Client: My target is the dinitrogenase iron-molybdenum cofactor biosynthesis domain-containing protein from a Deltaproteobacteria bacterium, perhaps one domain of it. Target sequence: MGLSPRVSLWHALCSLQGVKVAIPLYRGRVAPRLAFAKEALIATVRGGKVLEKEQIDLSSLSPLEIPRALAEQGVTVLIGGGIEPLLGRMLRAHNIEVIWGIIGEVDDVLSLYLSNGLRVGMGPCPKGRRRWRRPP
The binder is a 90-residue minibinder. Starting design: GMEEKVKLVKKLIKKLSKEDQKKKAKALKEVAEALEEPKEGEDVRDAFNRVAERDEDYKKENDEIGDVFLLALLFGFSKDDLMDIAEEFQ

This is the structural model for those sequences.
């Protein structure tokens, strides 16, 4: 890390940037349906690492307000369970990539995302292993 | 009122293809069968989360189900309202 004052400031500014990933939550797991979620985790990730986590309250929003609210937070990726088609279209209209059909504990899901191992429809293996089943 | 909302939704579904009308009718029946009343101290969203959690695999496999749940939540449709709509489209 060869650091001049200008290089260090530049790296500090770049470290404030990252991809913001939203994960709607229900009881510590990916919410089963986006429309019903009362909270979401927003994780700022860069270079395969979580820089920041923030939990936001969705309970005061109409479900129709959720896509815009996430876009206003700077979210560009949503990882969810069931995503209502209308909400999915609204998310994509806000340039939010949607990874849907996901089941699991939020930390497990985020780890898989960071390792590029997350696929649409993934959930925990029925035998309790962390192998993920594919959708039918 | 509620009759007007039901009638509006029926009109909108009639504009879909016959294939899509059948998909919507199936989804309406499935959601109607799954709906539960909020328990004391719950709001409607809590009740919907409880239902959706039990049916995770099912809900994720049928896009139409999600839109019908969303419609029911937004318009306040009862089980009977959903069945009324579904019966129009067999």
């Amino acid at each position: 890390m060869g650091l001049s004052p200008r290089v260090s400031l530049w790296h500090a500014l770049c470290s404030l940037q990252g991809v913001k990933v939203a994960i709607p939550l229900y009881r510590g797991r990916v919410a089963p349906r986006l429309a019903f979620a009362k909270e979401a985790l927003i994780a700022t990730v860069r270079g395969g690492k979580v820089l920041e986590k923030e939990q936001i309250d969705l309970s005061s929003l109409s479900p129709l307000e959720i896509p815009r609210a996430l876009a206003e937070q700077g979210v560009t990726v949503l990882i969810g369970g069931g995503i209502e088609p209308l909400l999915g279209r609204m998310l994509r209209a806000h340039n939010i990539e949607v990874i849907w059909g996901i089941i699991g504990e939020v930390d497990d899901v985020l780890s898989l995302y960071l390792s590029n191992g997350l696929r649409v429809g993934m959930g925990p293996c029925p035998k309790g292993r962390r192998r993920w089943r594919r959708p039918p | 009122g509620m009759e007007e909302k039901v009638k509006l939704v029926k009109k909108l579904i009639k504009k879909l293809s016959k294939e899509d009308q059948k998909k919507k009718a199936k989804a309406l029946k499935e959601v109607a069968e799954a709906l539960e009343e909020p328990k004391e101290g719950e709001d409607v969203r809590d009740a919907f989360n409880r239902v959706a959690e039990r049916d995770e695999d099912y809900k994720k496999e049928n896009d139409e189900i999600g839109d019908v749940f969303l419609l029911a939540l937004l318009f306040g449709f009862s089980k009977d309202d959903l069945m009324d709509i579904a019966e129009e489209f067999q």
What does the site look like?

Consultant: It is a greasy patch with charge around it. The target offers Tyr26, Pro32, Phe36, Pro63, Leu64 and Pro85, with positive Arg29, Arg33 and Lys38 close by and negative Glu84 at one side. The binder covers it with its third and fourth helices and the loop between them. Every structure here, and every gain, loss or tie, is a computer's estimate, not a laboratory measurement.

Client: The starting design is the first parent sequence, then. I would be grateful to learn whether the F48L plus I65D variant is expected to keep, gain or lose binding to the target.

Consultant: Likely to keep it, by the predictions, so the parent sequence stands. Binder Phe48, on the third helix, packs against target Phe36, and Leu48 does too. Position 65, on the fourth helix, has no steady target contact before or after. Leucine is also greasy, which may be why that contact survives.

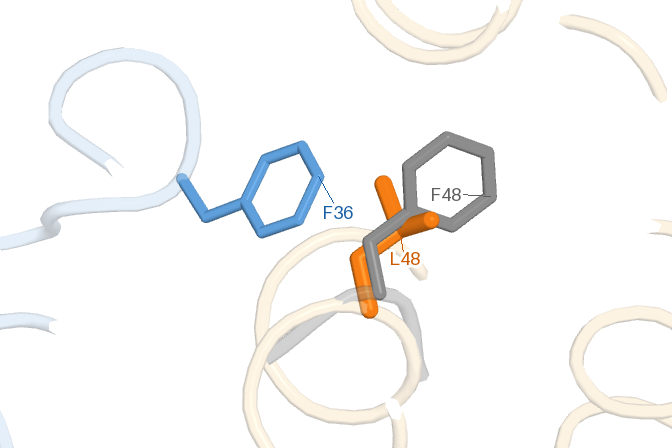
Close-up of F48L, with the old side chain in gray, the new one in orange and target Phe36 in blue. These views use one predicted model apiece and draw its polar contacts as dashes; the text follows the consensus of the predictions, so the two can differ.

Client: For binding to the target, is the G66K variant an upgrade or a downgrade?

Consultant: A downgrade, and a large one as predicted; the parent sequence stays. Binder Gly66, on the fourth helix, only grazes target Arg33 and Glu84. With Lys66 the modelled docking is too uncertain to read contacts from. A likely reason is bulk: glycine has no side chain, and lysine's is long.

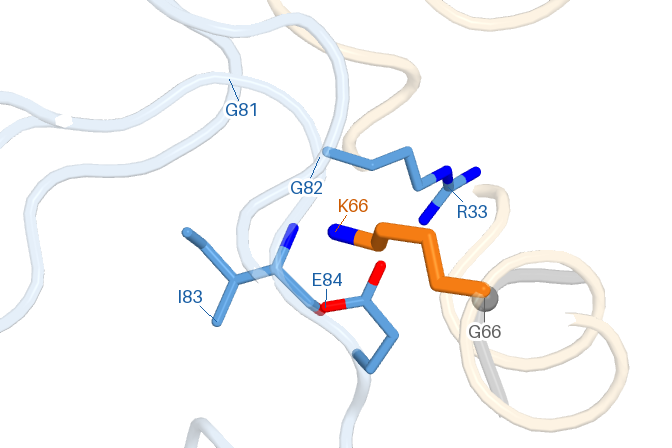
Close-up of G66K, laid onto the earlier design's pose, with target Arg33, Gly81, Gly82, Ile83 and Glu84.

Client: Good or bad for binding: D43M together with D67R?

Consultant: Bad; the pair is predicted to bind far worse and is not adopted. In the parent sequence, loop residue Asp43 forms a salt bridge with target Lys38, and Asp67, on the fourth helix, packs against target Pro85. The variant has no reliable pose. Both swaps remove negative charge facing a largely positive rim, which may matter, but the trial cannot divide the blame.

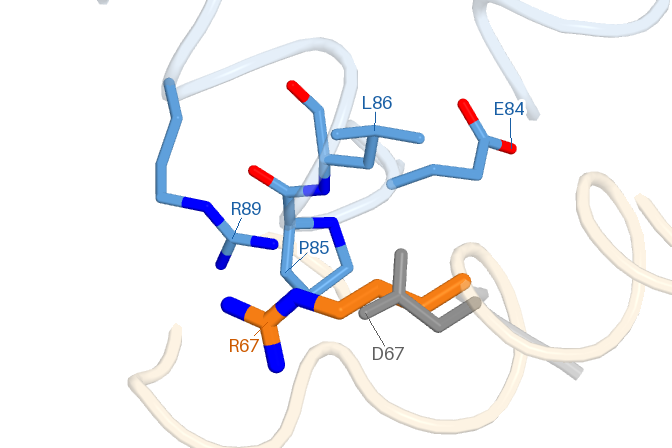
Close-up of D67R, laid onto the earlier design's pose, with target Glu84, Pro85, Leu86 and Arg89.

Client: I'm tempted to drop R45K from the panel. Would that mean missing a better binder?

Consultant: No, it is predicted to bind about the same, and the parent sequence is unchanged. Binder Arg45, on the third helix, packs on target Phe36 and Lys38, and its side chain hydrogen-bonds to the backbone of Ala37 and Leu61. Lys45 keeps all of that and adds the backbone of Leu58, though the pose shifts. Both side chains are long and positively charged, which probably explains the tie.

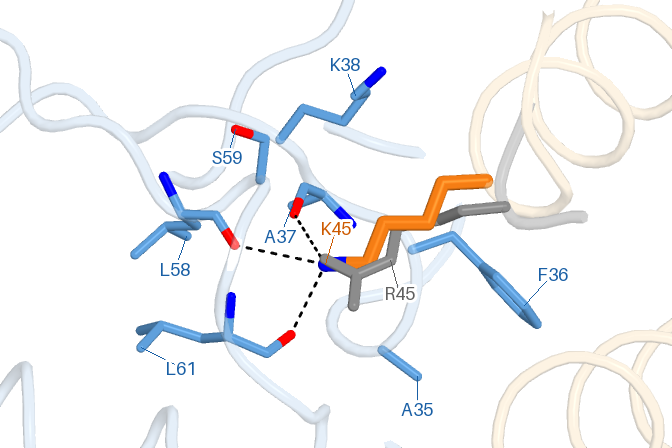
Close-up of R45K, with target Ala35, Phe36, Ala37, Lys38, Leu58, Ser59 and Leu61.

Client: Classify the N49L plus K60H variant as affinity-enhancing, affinity-reducing, or neutral toward the target.

Consultant: Affinity-enhancing, as predicted, so both swaps enter the parent sequence. Binder Asn49, on the third helix, packs on target Tyr26 and hydrogen-bonds to the backbone of Phe36. Leu49 gives up that bond but packs on Tyr26, Pro32 and Phe36. In the loop, Lys60 grazes Arg33, Gly82 and Trp100, while His60 grazes only Arg33. Leucine's greasy fit is the likelier source of the gain, but the swaps were never separated.

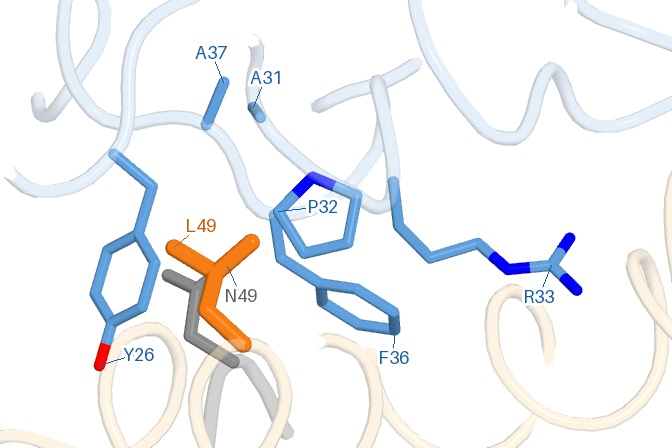
Close-up of N49L, with target Tyr26, Ala31, Pro32, Arg33, Phe36 and Ala37.

Client: I am working through a panel of designs and would really appreciate your view: does L74Q make the binder stick better to the target?

Consultant: No, it is predicted to make binding worse, and it is left out. Binder Leu74, on the fourth helix, packs on target Pro63 and Leu64. Gln74 still does, and adds hydrogen bonds to Ser62 and to the backbone of Leu64. Binder Arg45 and Leu70 pick up contacts too, so the contact list does not explain the loss. One possibility is the cost of placing a polar group against a greasy patch.

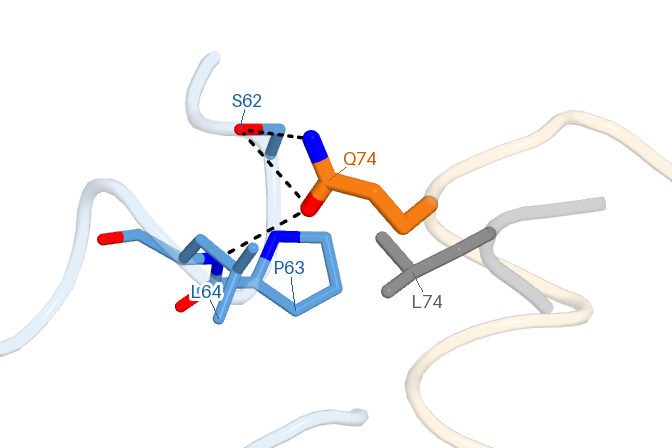
Close-up of L74Q, with target Ser62, Pro63 and Leu64.

Client: Is the D57L variant expected to keep, gain or lose binding to the target?

Consultant: Likely to gain it, on the predictions, so D57L joins the parent sequence. Loop residue Asp57 has no steady target contact; Leu57 hydrogen-bonds to target Arg33 through its own backbone. Nearby, binder Asp63 gains a salt bridge with Arg33 and Glu53 packs on Pro32, while Glu53 loses its salt bridge with Arg27. Since leucine's side chain makes no listed contact, the benefit may come indirectly, through the loop's new position.

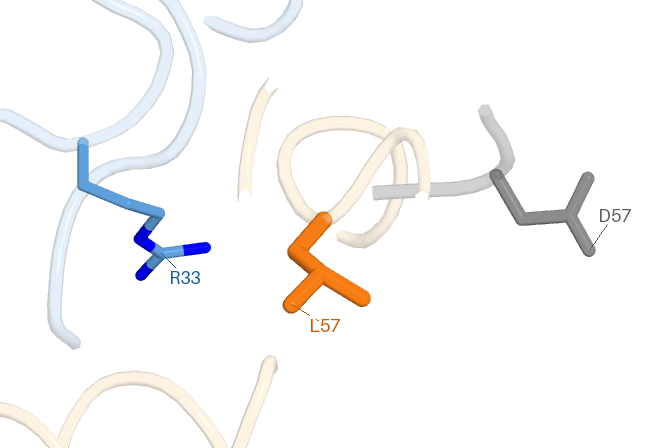
Close-up of D57L, with the old binder laid onto the new pose and target Arg33 shown.

Client: An upgrade or a downgrade: L70E?

Consultant: A downgrade, predicted to be large, so the parent sequence holds. Binder Leu70, on the fourth helix, packs on target Pro63, Glu84, Leu86 and Leu87. Glu70 packs on Pro85 and Leu86 and gains a salt bridge with Arg89. Even so, binder Leu74 loses Pro63 and Asp67 loses Pro85. The new salt bridge apparently does not repay putting a charge where a greasy side chain sat.

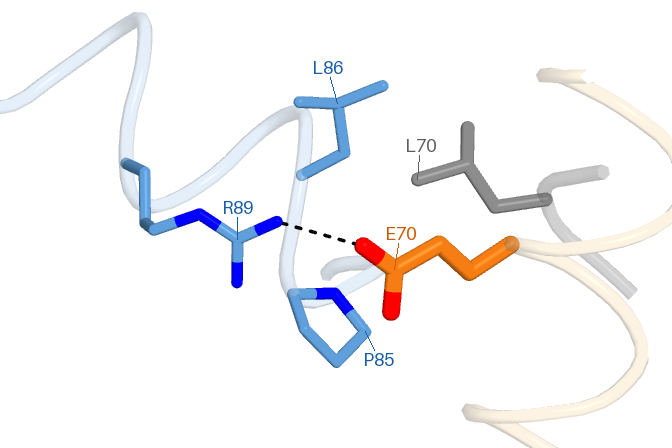
Close-up of L70E, with the old binder laid onto the new pose and target Pro85, Leu86 and Arg89 shown.

Client: Good or bad for binding: E53W?

Consultant: Bad, with far weaker binding predicted; it is not carried forward. Binder Glu53, on the third helix, packs on target Tyr26 and Pro32 and forms a salt bridge with Arg29. Trp53 packs on all three but has no charge to pair with Arg29. Losing that pairing is a plausible cause, and the extra aromatic surface does not make up for it.

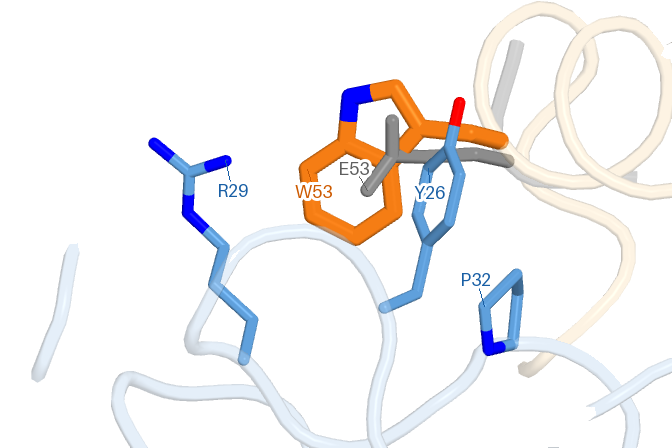
Close-up of E53W, with target Tyr26, Arg29 and Pro32.

Client: I'm tempted to drop F48M. Would I miss a better binder?

Consultant: No, drop it; predicted binding declines, and the parent sequence keeps Phe48. Met48 still packs on target Phe36, just as phenylalanine does, so the contacts do not explain the drop. Nor is losing the aromatic ring a safe explanation, since Leu48 roughly held its ground earlier, albeit in another parent sequence and alongside I65D.

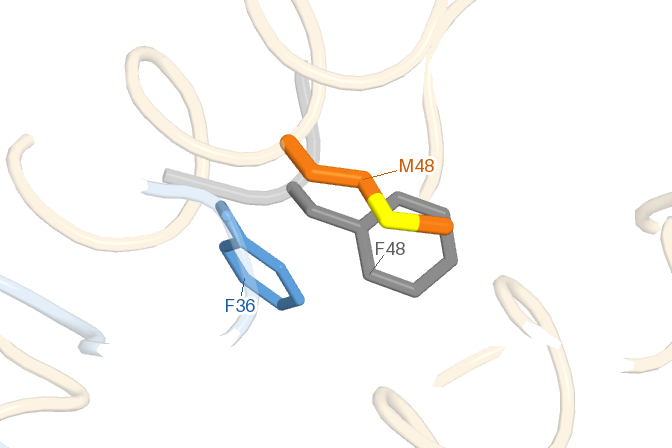
Close-up of F48M, with target Phe36.

Client: How would you classify D63W: affinity-enhancing, affinity-reducing or neutral?

Consultant: Affinity-reducing, and strongly so in the predictions; Asp63 stays. That binder residue, on the fourth helix, forms a salt bridge with target Arg33. Trp63 has no steady target contact at all. Tryptophan carries no negative charge to hold the arginine, which probably accounts for much of the loss.

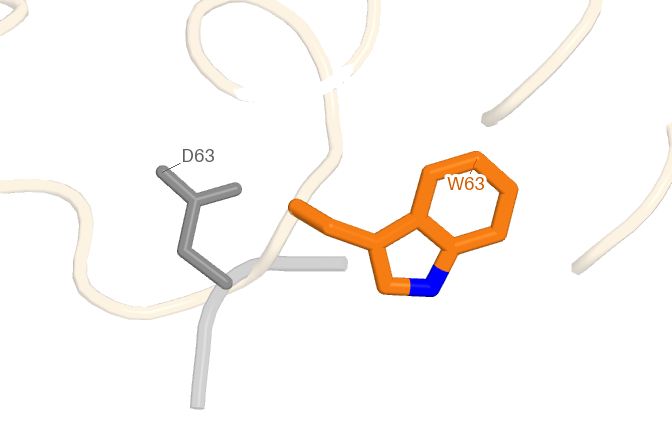
Close-up of D63W, with the old binder laid onto the new pose and no target residue close enough to be drawn.

Client: Does F69N with L73V make the binder stick better?

Consultant: No, the pair is predicted to make binding much worse, and neither swap is kept. On the fourth helix, binder Phe69 packs on target Phe36, and Leu73 on Phe36 and Pro63. Asn69 and Val73 both still touch Phe36, but Pro63 is lost from position 73. Less greasy surface is a reasonable explanation, though the two swaps cannot be told apart.

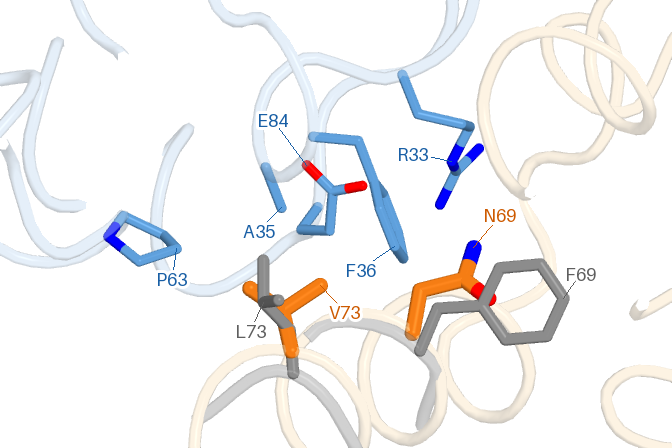
Close-up of F69N and L73V, with target Arg33, Ala35, Phe36, Pro63 and Glu84.

Client: What about E53P: is it expected to keep, gain or lose binding?

Consultant: Likely to lose it, by the predictions, so Glu53 remains. Pro53 has no steady target contact, so Tyr26, Pro32 and the Arg29 salt bridge all go. The damage spreads: binder Asp63 also loses its salt bridge with Arg33, and Ala52 its packing on Pro32. Proline has neither glutamate's charge nor its length, which fits the loss.

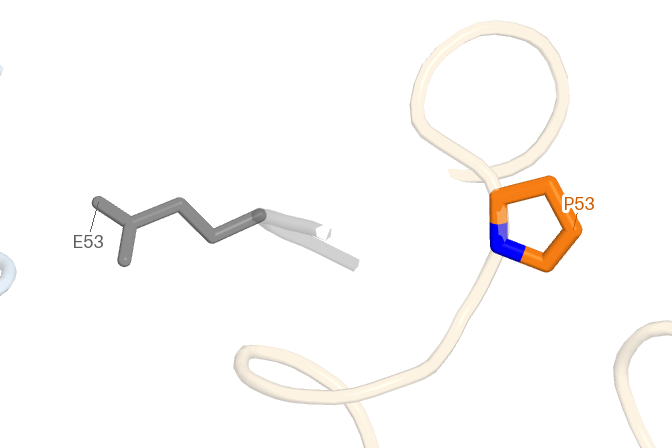
Close-up of E53P, with the old binder laid onto the new pose and no target residue close enough to be drawn.

Client: Upgrade or downgrade: D67E?

Consultant: An upgrade, as predicted, and it joins the parent sequence. Binder Asp67 packs on target Pro85, and its side chain hydrogen-bonds to the backbone of Leu86; Glu67 does both as well. Around it, binder His60 now packs on Trp100 and Asp63 on Pro85, while Leu70 loses Leu86. Glutamate keeps the charge and is slightly longer, which may help, but the contacts do not settle it.

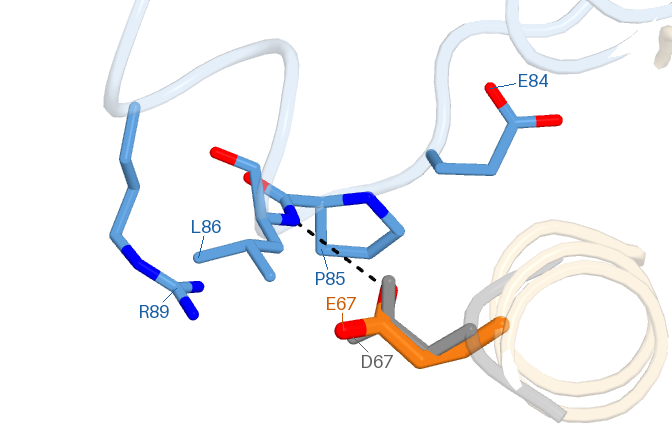
Close-up of D67E, with target Glu84, Pro85, Leu86 and Arg89.

Client: Good or bad for binding: E53D?

Consultant: Bad, with a large predicted loss, so the parent sequence is unchanged. Asp53 keeps the salt bridge with target Arg29 and the packing on Tyr26, but loses Pro32. Elsewhere, binder Asp43 stops packing on Lys38 and Tyr58 on Gly81. Aspartate is shorter than glutamate, so charge without reach seems not to be enough here.

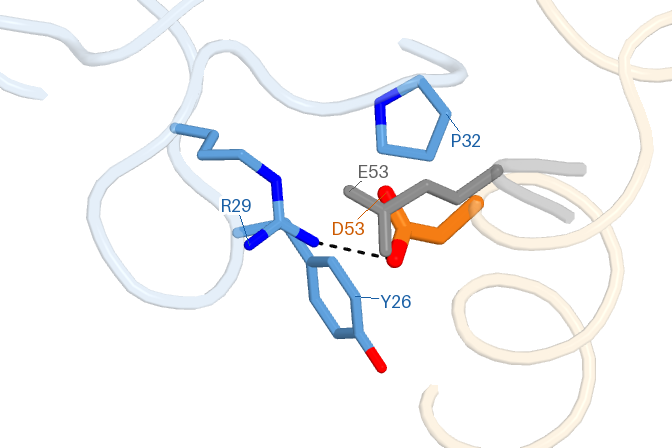
Close-up of E53D, with target Tyr26, Arg29 and Pro32.

Client: Should I drop F48Y plus D63Y, or would that lose a better binder?

Consultant: Drop it; binding is predicted to be far worse. No trustworthy pose emerges, so the new contacts cannot be read. In the parent sequence, Phe48 packs on target Phe36, and Asp63 pairs with Arg33 and packs on Pro85. Tyr63 lacks the negative charge, a likely contributor given the D63W result, but the share due to F48Y is unknown.

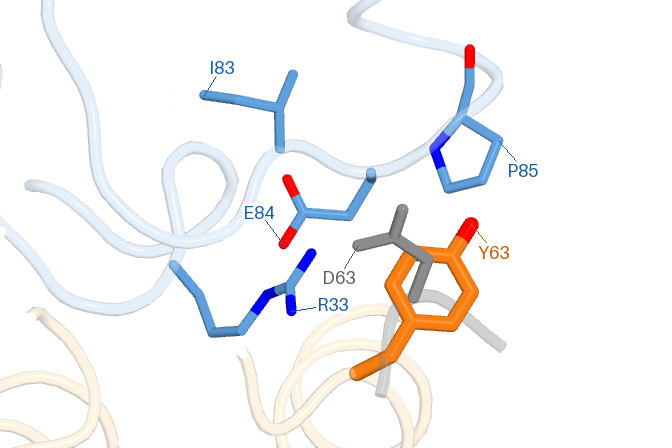
Close-up of D63Y, laid onto the earlier design's pose, with target Arg33, Ile83, Glu84 and Pro85.

Client: And R45A: affinity-enhancing, affinity-reducing or neutral?

Consultant: Affinity-reducing, by a wide predicted margin, so Arg45 stays. Ala45 still packs on target Phe36 but loses Lys38 and the hydrogen bonds to the backbone of Ala37 and Leu61. Binder Leu49 and Phe69 gain contact with Arg33, without rescuing the design. Alanine's short, nonpolar side chain cannot make those hydrogen bonds, the probable reason for the loss.

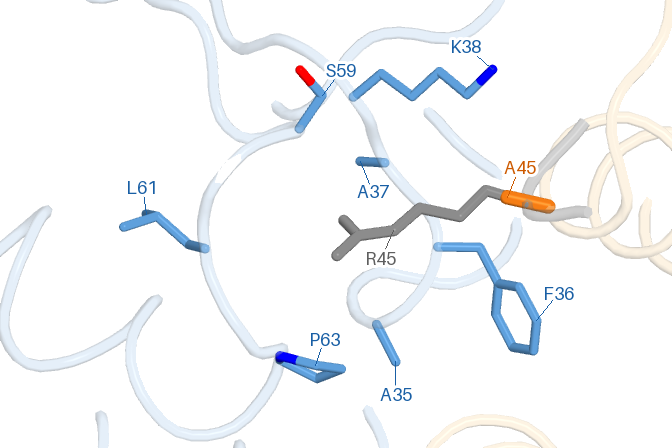
Close-up of R45A, with target Ala35, Phe36, Ala37, Lys38, Ser59, Leu61 and Pro63.

Client: Where does that leave the parent sequence?

Consultant: It carries N49L, K60H, D57L and D67E, and is the best design overall, predicted to bind far better than the starting one. Final design: GMEEKVKLVKKLIKKLSKEDQKKKAKALKEVAEALEEPKEGEDVRDAFLRVAERDELYKHENDEIGEVFLLALLFGFSKDDLMDIAEEFQ

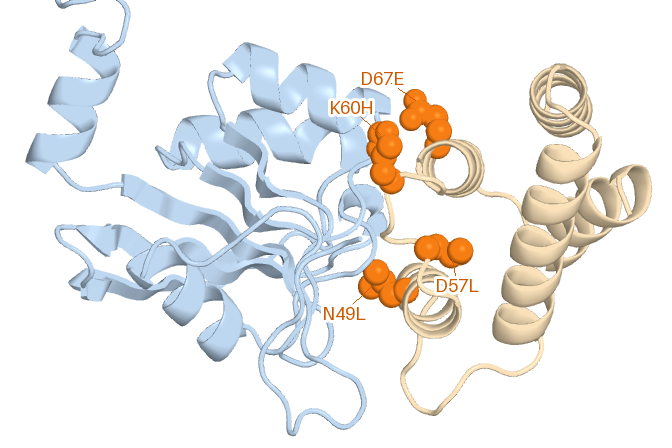
The whole final complex, with the target in pale blue, the binder in pale orange and the side chains that differ from the start as orange spheres.

Client: So what does this target want from a binder?

Consultant: The predictions favor a greasy core with well-placed charges around it. For the core, keep leucine at 70 and 74, facing target Pro63 and its neighbors; glutamate and glutamine there are predicted to cost binding. Phe69 and Leu73 look worth keeping, though they were only tested together. Leu49 suits Tyr26, Pro32 and Phe36, with the caveat that it arrived with His60. Keep Phe48 as the default: methionine looks worse, and leucine only held level in company.

For the charges, position 53 wants glutamate's negative charge and its length, since tryptophan, proline and aspartate all fall short. Asp63 should stay acidic to meet Arg33. Position 67 favors glutamate over aspartate, and arginine there failed alongside D43M. Position 45 needs a long, positive side chain that can hydrogen-bond, either arginine or lysine. Leu57 helps, perhaps through the loop's backbone.

Avoid bulk at Gly66, charge in the greasy core, and trading an acid that pairs with a target arginine for an aromatic.